A nanobody against a bacterial PaaI family thioesterase

A protein surface that mixes aromatic rings, aliphatic groups, hydroxyls and exposed backbone poses a problem of balance. Covering its nonpolar parts is generally favorable, but polar groups that lose their water need new partners. The site considered here, on a bacterial PaaI family thioesterase, is such a surface, and the binder is a nanobody. All structures and effects on binding described here come from computational models of the complex, and none is measured.

The target sequence is: MLEKAVPIIEKTGVKIIGLKDRYAKIVMPFETNINHIGIMYGGSLFILAEFSGGVIYYVSFDSSKFFPIVKEVSIRYRRPAMTDVTLEVALEEEEVQEIQEAADREGKKDWVMDLELKDANGEVCSVVHGTWQLRKFPDKE

The starting nanobody is: QLQLVESGGGLVQAGGSMRLSCAASRNVDFDIMGWHRQAPGKQRELVAKILLDYALYADSVKGRFTISRDNTKNTVYLQMNSLKVEDTAVYYCAARSSSERRLYWGQGTQVTVSS

Backbone model:
Amino acid sequence: MLEKAVPIIEKTGVKIIGLKDRYAKIVMPFETNINHIGIMYGGSLFILAEFSGGVIYYVSFDSSKFFPIVKEVSIRYRRPAMTDVTLEVALEEEEVQEIQEAADREGKKDWVMDLELKDANGEVCSVVHGTWQLRKFPDKE
Amino acid sequence: QLQLVESGGGLVQAGGSMRLSCAASRNVDFDIMGWHRQAPGKQRELVAKILLDYALYADSVKGRFTISRDNTKNTVYLQMNSLKVEDTAVYYCAARSSSERRLYWGQGTQVTVSS
């Protein structure tokens, strides 16, 4: 999951540039992720998208009760990206509460995100639909 | 498998400072490490947590407390400044192990802030 992917994610130069309760802003740098035709590598855009699930989990959910699993992430590449690419992700407080209550009650709960990856001009270059799952630890008191 | 031992608690005057330590029995570089506290009659609450170099704090302690880690010593710290009476609680170290998908707790250390 996030821990096992950290070394390879770090090599992309991806940076969290905004972080607060239930909100993250993440940038994938262009210079270190250029493909042979001069646009951002599609794999780096996928990493940005998948990584966001772990980041939003970290700032949204109680890590003393739950851990995340990624179930499915789908990315559609709409336009070439020739700049740094940013992703903003947020969950509403009510959303977070509902997800945690369901996971606490039933042991697990999926959450879905629809994300837009934007270039430096604010244009959407990729769209993402992803499903993550919050799972309760089998904690013994 | 993983043992967490807190130290550094005690009695302190309001406005004072205190530093808690949590020594882990193995490497915890990629675990979410945290400090939680429980005041009498209250639920245990998150104080601070850290993953790699990303620290998060409860609103009630922002600007006063700092979580940090020394990975060469497998130790996590909580520097508590400008202490208030309402900070009085038992403080627990926690580790969320991603590789084991398991949560570990220390035994706790009492912090008492007197006015």

Residues are numbered sequentially along each chain, without an antibody numbering scheme. In the starting model, the binder's CDR2 loop gathers K49, L51, Y54 and L56 around Y58, a tyrosine on a target helix, and I32 of CDR1 joins them. CDR3 lies against target loop residues S63, S64 and F137 and strand residue F67. Each design makes one or more swaps in the working design, the best nanobody so far, and is compared with it.

The first design, L56I, alters a CDR2 leucine that rests on target Y58 and V59. The swap is expected to leave affinity essentially intact. Isoleucine touches the same residues, suggesting that the site accepts either branching pattern at this size. The starting nanobody remains the working design.

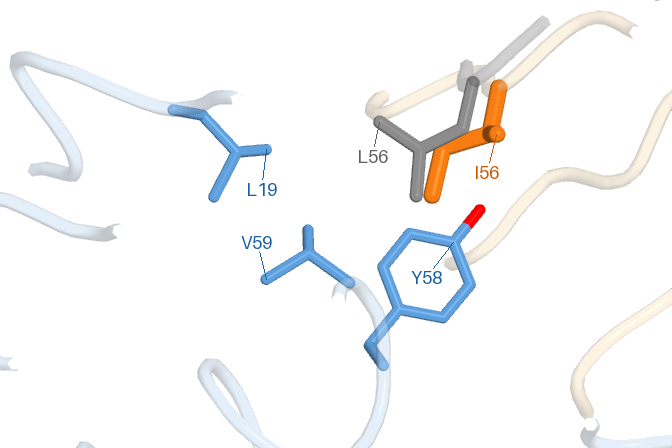
L56I beside target L19, Y58 and V59, with the old side chain gray, the new one orange and target residues blue. Throughout, dashed lines are the polar contacts of just the one model drawn; the discussion ignores those that don't recur across predictions.

L103V shortens a CDR3 side chain lying against target S64 and F137. It may render the binder more potent, according to the prediction. Valine keeps both partners, so the contacts alone do not explain the gain, though a compact side chain may lose less freedom on binding. L103V enters the working design.

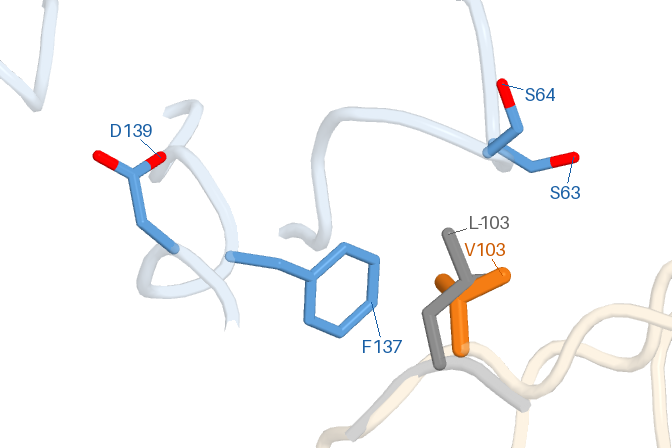
L103V with target S63, S64, F137 and D139.

A55V/V103N enlarges a CDR2 alanine that grazes target Y58 and puts an amide in place of the valine on target S64 and F137. The pair is classed by prediction as strongly affinity-reducing. No reliable binding arrangement emerges, and this design alone cannot divide the blame between the swaps.

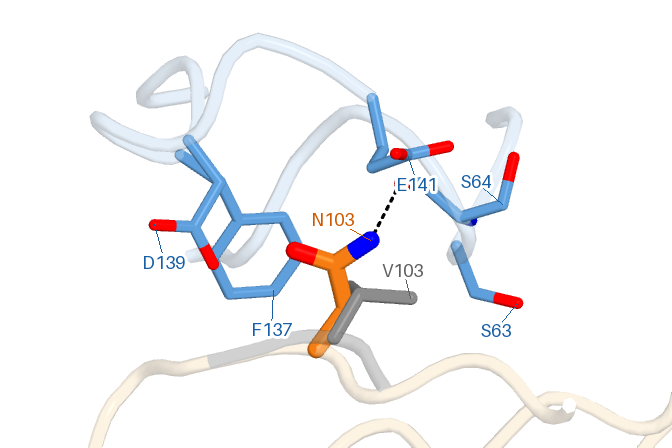
The V103N swap near target S63, S64 and F137.

A55L/R96K changes the same alanine along with a CDR3 arginine that hydrogen-bonds to target Y57 and touches S63 and F137. With these swaps, binding is expected to decrease. L55 finds no consistent partner, while K96 lies against target Y57, S63, F67 and F137 without the hydrogen bond. Keeping a charge while losing that bond may be costly, although the leucine could also be responsible.

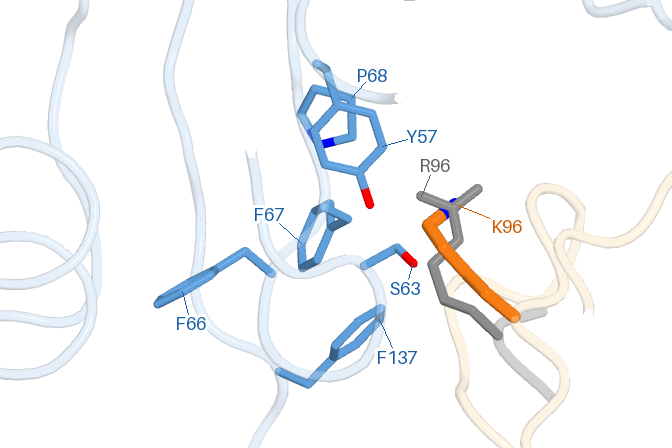
R96K among target Y57, S63, F67 and F137.

R101G removes a CDR3 side chain that leans on target F67. Affinity is expected to stay about the same. Glycine only brushes target F137 and P138, which suggests that the arginine contributes little on balance. The swap is not kept.

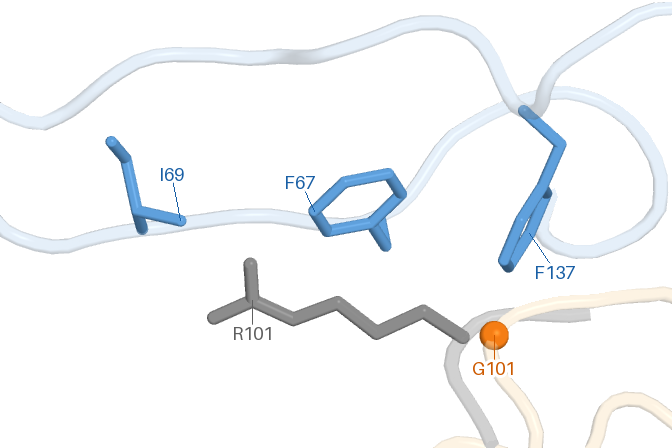
R101G with target F67, I69 and F137.

R101F/V103Q replaces both the arginine on target F67 and the valine on target S64 and F137. The modelled binder is roughly as potent as the working design. Each new residue keeps its predecessor's partners, while binder R96 loses touch with target S63. The swaps may both be neutral or may offset each other, and neither is carried forward.

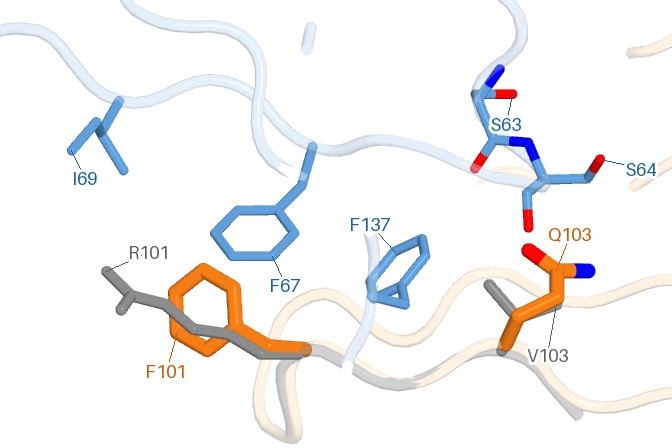
R101F and V103Q near target S64, F67 and F137.

V103N now appears alone, at the valine that meets target S64 and F137. Its predicted classification is affinity-reducing. Asparagine retains those contacts and even adds a hydrogen bond to the backbone of target S64. A likely reading is that the bond does not repay the cost of stripping water from a short polar side chain.

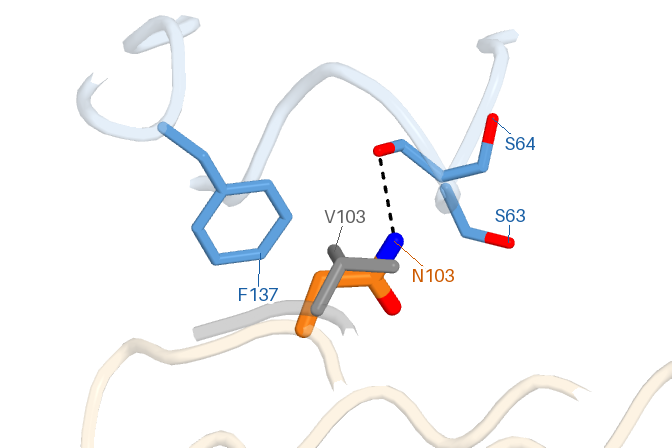
V103N with target S63, S64 and F137.

K49H/I50F changes adjacent CDR2 residues. K49 lies against target Y58 and hydrogen-bonds to S63 and the backbones of Y58 and F61, whereas I50 scarcely reaches Y58. Once both are swapped, binding is expected to fall sharply. The model gives no dependable placement for the nanobody. Histidine may be too short to replace lysine, but the added phenylalanine confounds the comparison.

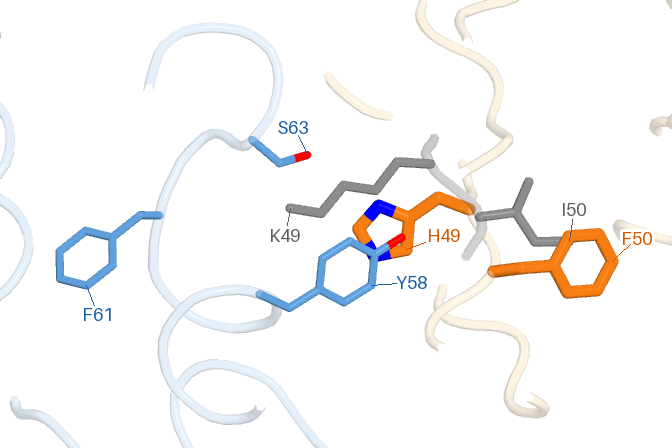
K49H and I50F near target Y58, F61 and S63.

K49N changes only that lysine, with its bonds to target Y58, F61 and S63. The swap is expected to lower affinity greatly. The complex again cannot be modelled with confidence. Asparagine can donate hydrogen bonds, so the missing property is probably lysine's reach, its positive charge, or both.

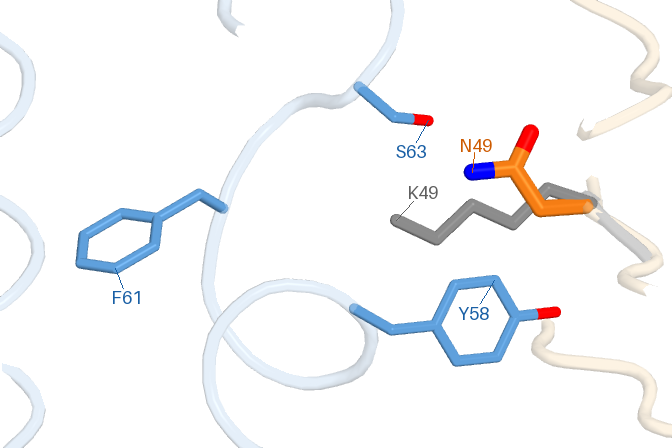
K49N laid onto the earlier design's pose, with target Y58, F61 and S63.

K49W puts a large aromatic group in place of the same lysine beside target Y58. By prediction, it renders the binder far less potent. No convincing complex results. Bulk seems no substitute for a slender chain that delivers an ammonium group to clustered oxygen atoms.

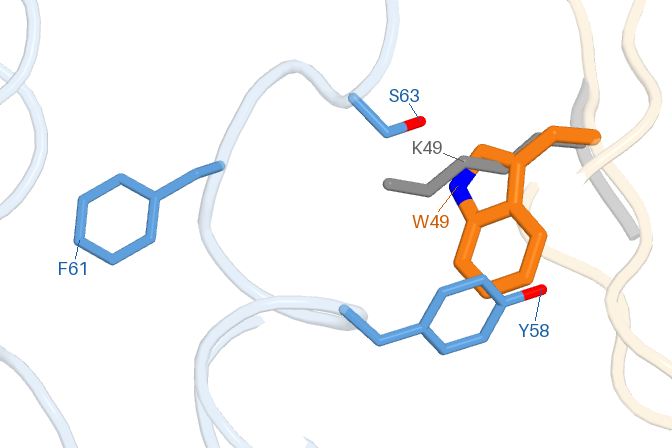
K49W superimposed on the earlier design's pose, beside target Y58, F61 and S63.

L56F/R101P exchanges the leucine on target Y58 and V59 and the arginine on target F67. The computed verdict is strongly affinity-reducing. With the binding geometry uncertain, no new contacts can be assigned. A ring might crowd the target helix, and proline might distort CDR3 by restricting its backbone.

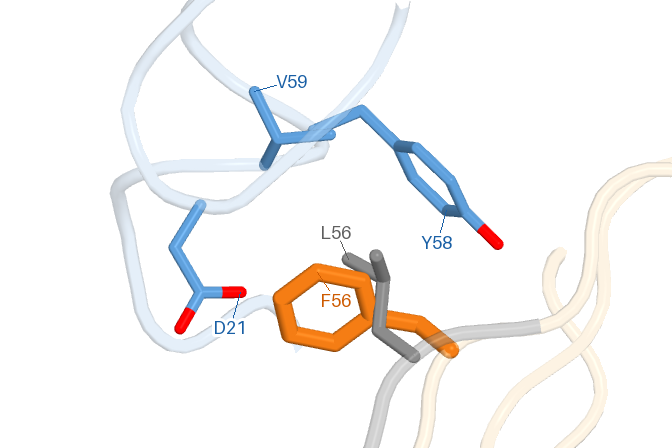
The L56F swap with target D21, Y58 and V59.

R102Q neutralizes a CDR3 arginine that only skims target F137. Binding is expected to stay level with the working design. Glutamine touches target K140 with no evident benefit, as might be expected at the margin of an interface. The arginine is retained.

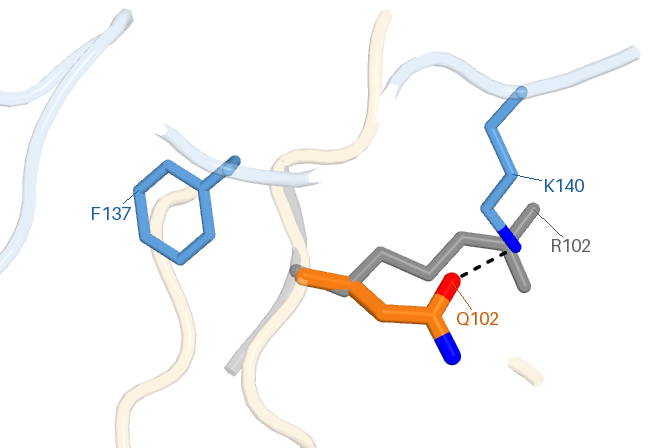
R102Q beside target F137 and K140.

L52W/V103M enlarges a CDR2 leucine on target M1 and L2, and lengthens the valine on target S64 and F137. The pair is expected to leave affinity much as it is. Both positions keep their partners. Elsewhere, binder I32 loses contact with target S63, and binder D59 no longer sits near the like charge of target D21. The extra nonpolar bulk appears tolerated in this combination, but is not adopted.

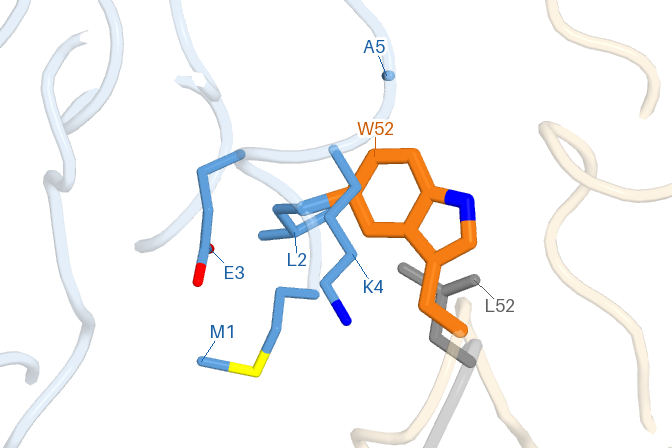
L52W alongside target M1, L2, E3, K4 and A5.

R96W/V103L replaces the arginine that bonds to target Y57 and touches S63 and F137, and restores leucine against target S64 and F137. The resulting binder is predicted to be less potent. Tryptophan meets target F67, P68 and F137 and lacks the bond to Y57, while leucine keeps valine's partners. Since leucine already compares unfavorably with valine at 103, the loss cannot be pinned on tryptophan.

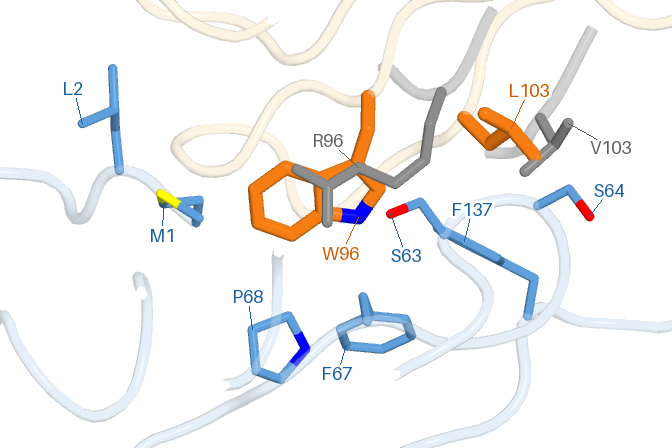
R96W and V103L with target S63, S64, F67, P68 and F137.

L56Y introduces a phenol where leucine meets target Y58 and V59. It is classed as strongly affinity-reducing in the prediction. The nanobody has no well-defined position on the target. Taken with the tolerated isoleucine and the poor showing of the design containing L56F, this suggests room for an aliphatic group but not an aromatic ring.

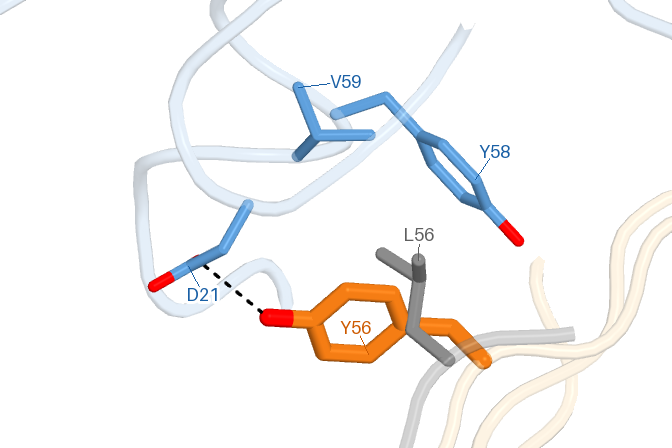
L56Y near target D21, Y58 and V59.

V103T exchanges a methyl for a hydroxyl on the valine touching target S64 and F137. With this swap, binding is expected to decrease. Threonine stays on target S64 and hydrogen-bonds to its backbone but leaves F137, and binder R96 loses target S63. Because threonine and valine are so alike in shape, polarity is the likely liability, as with asparagine. The longer glutamine, tolerated alongside R101F, may more easily keep its polar end in water.

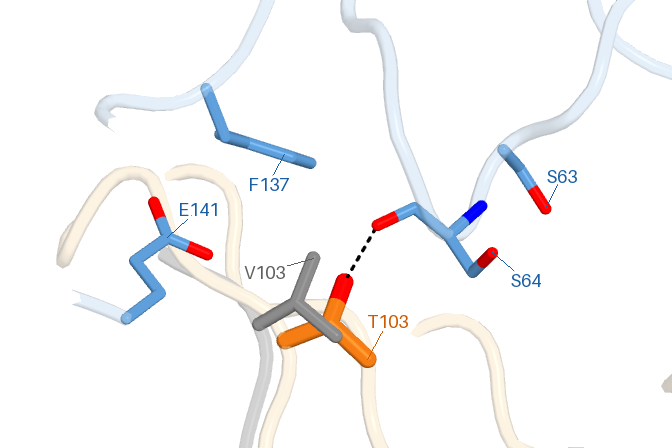
V103T with target S63, S64, F137 and E141.

F30Q/R101V changes a CDR1 phenylalanine resting on target A5 and the arginine on target F67. The pair is expected to raise affinity. Q30 makes only glancing contact with A5, while V101 lies against both F67 and F137 of the target. A nonpolar group between these rings is a plausible source of the gain, but neither swap is tested alone. Both join L103V in the working design.

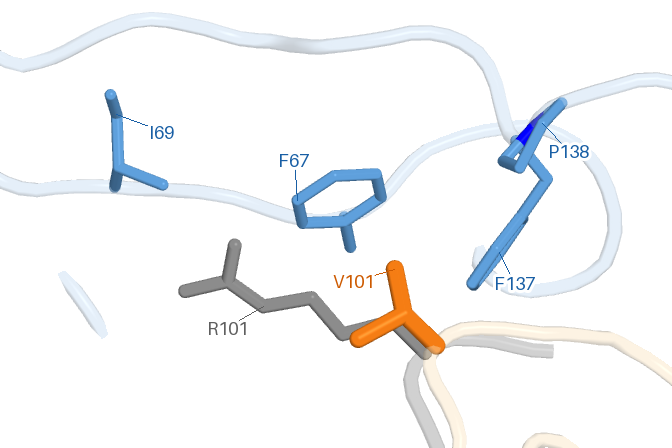
R101V among target F67, I69, F137 and P138.

R96V replaces the arginine that, in this working design, hydrogen-bonds to target Y57 and touches F137. The prediction is that it renders the binder more potent. Valine gives up the hydrogen bond and sits against target S63 and F137. A small uncharged group probably costs less to bury than arginine or lysine and needs less room than tryptophan. The swap is kept.

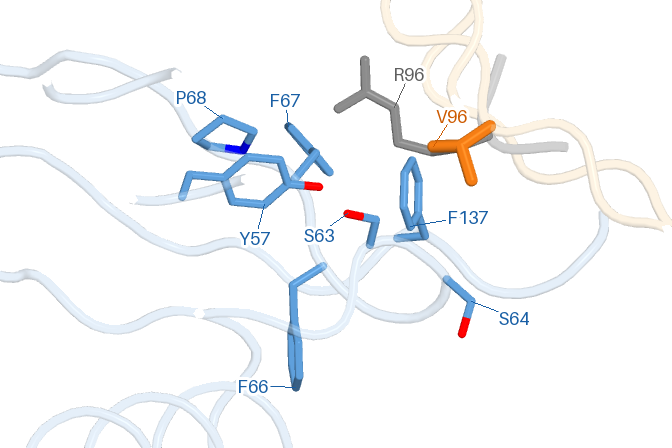
R96V with target Y57, S63, F67 and F137.

The best design of the series is therefore F30Q/R96V/R101V/L103V. Its interface is modelled with confidence, and its predicted binding is far better than that of the starting nanobody.

Its sequence is: QLQLVESGGGLVQAGGSMRLSCAASRNVDQDIMGWHRQAPGKQRELVAKILLDYALYADSVKGRFTISRDNTKNTVYLQMNSLKVEDTAVYYCAAVSSSEVRVYWGQGTQVTVSS

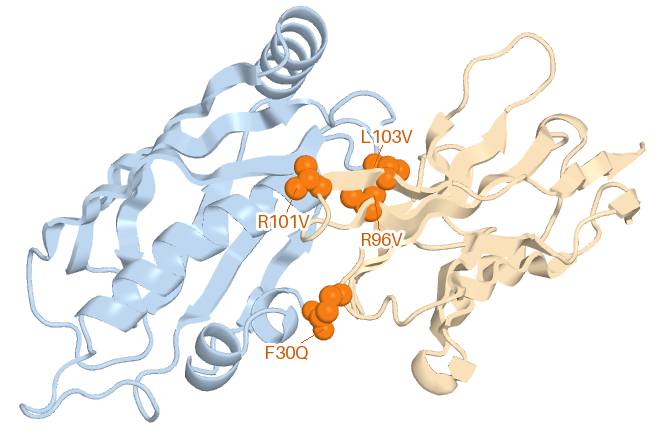
The whole final complex, with the target pale blue, the binder pale orange and the side chains changed by F30Q/R96V/R101V/L103V as orange spheres.

The predictions favor a binder that holds target Y58 closely with CDR2. Position 49 calls for lysine, which reaches target S63 and the backbones of Y58 and F61, and position 56 for leucine or isoleucine. Replacing that lysine or placing an aromatic ring at 56 is best avoided. Binder I32, L51 and Y54 complete the setting of Y58, and W105 meets target S64, although none of these is varied here.

Across target S63, S64, F67 and F137, the predictions favor compact nonpolar side chains in CDR3: valine at 96 and 103 and, less certainly, at 101. Short polar residues at 103 are disfavored even when they gain a hydrogen bond, while binder positions 52 and 102 appear more permissive. In these models, the target wants a well-placed lysine at its exposed backbone and modest hydrocarbon groups against its phenylalanines.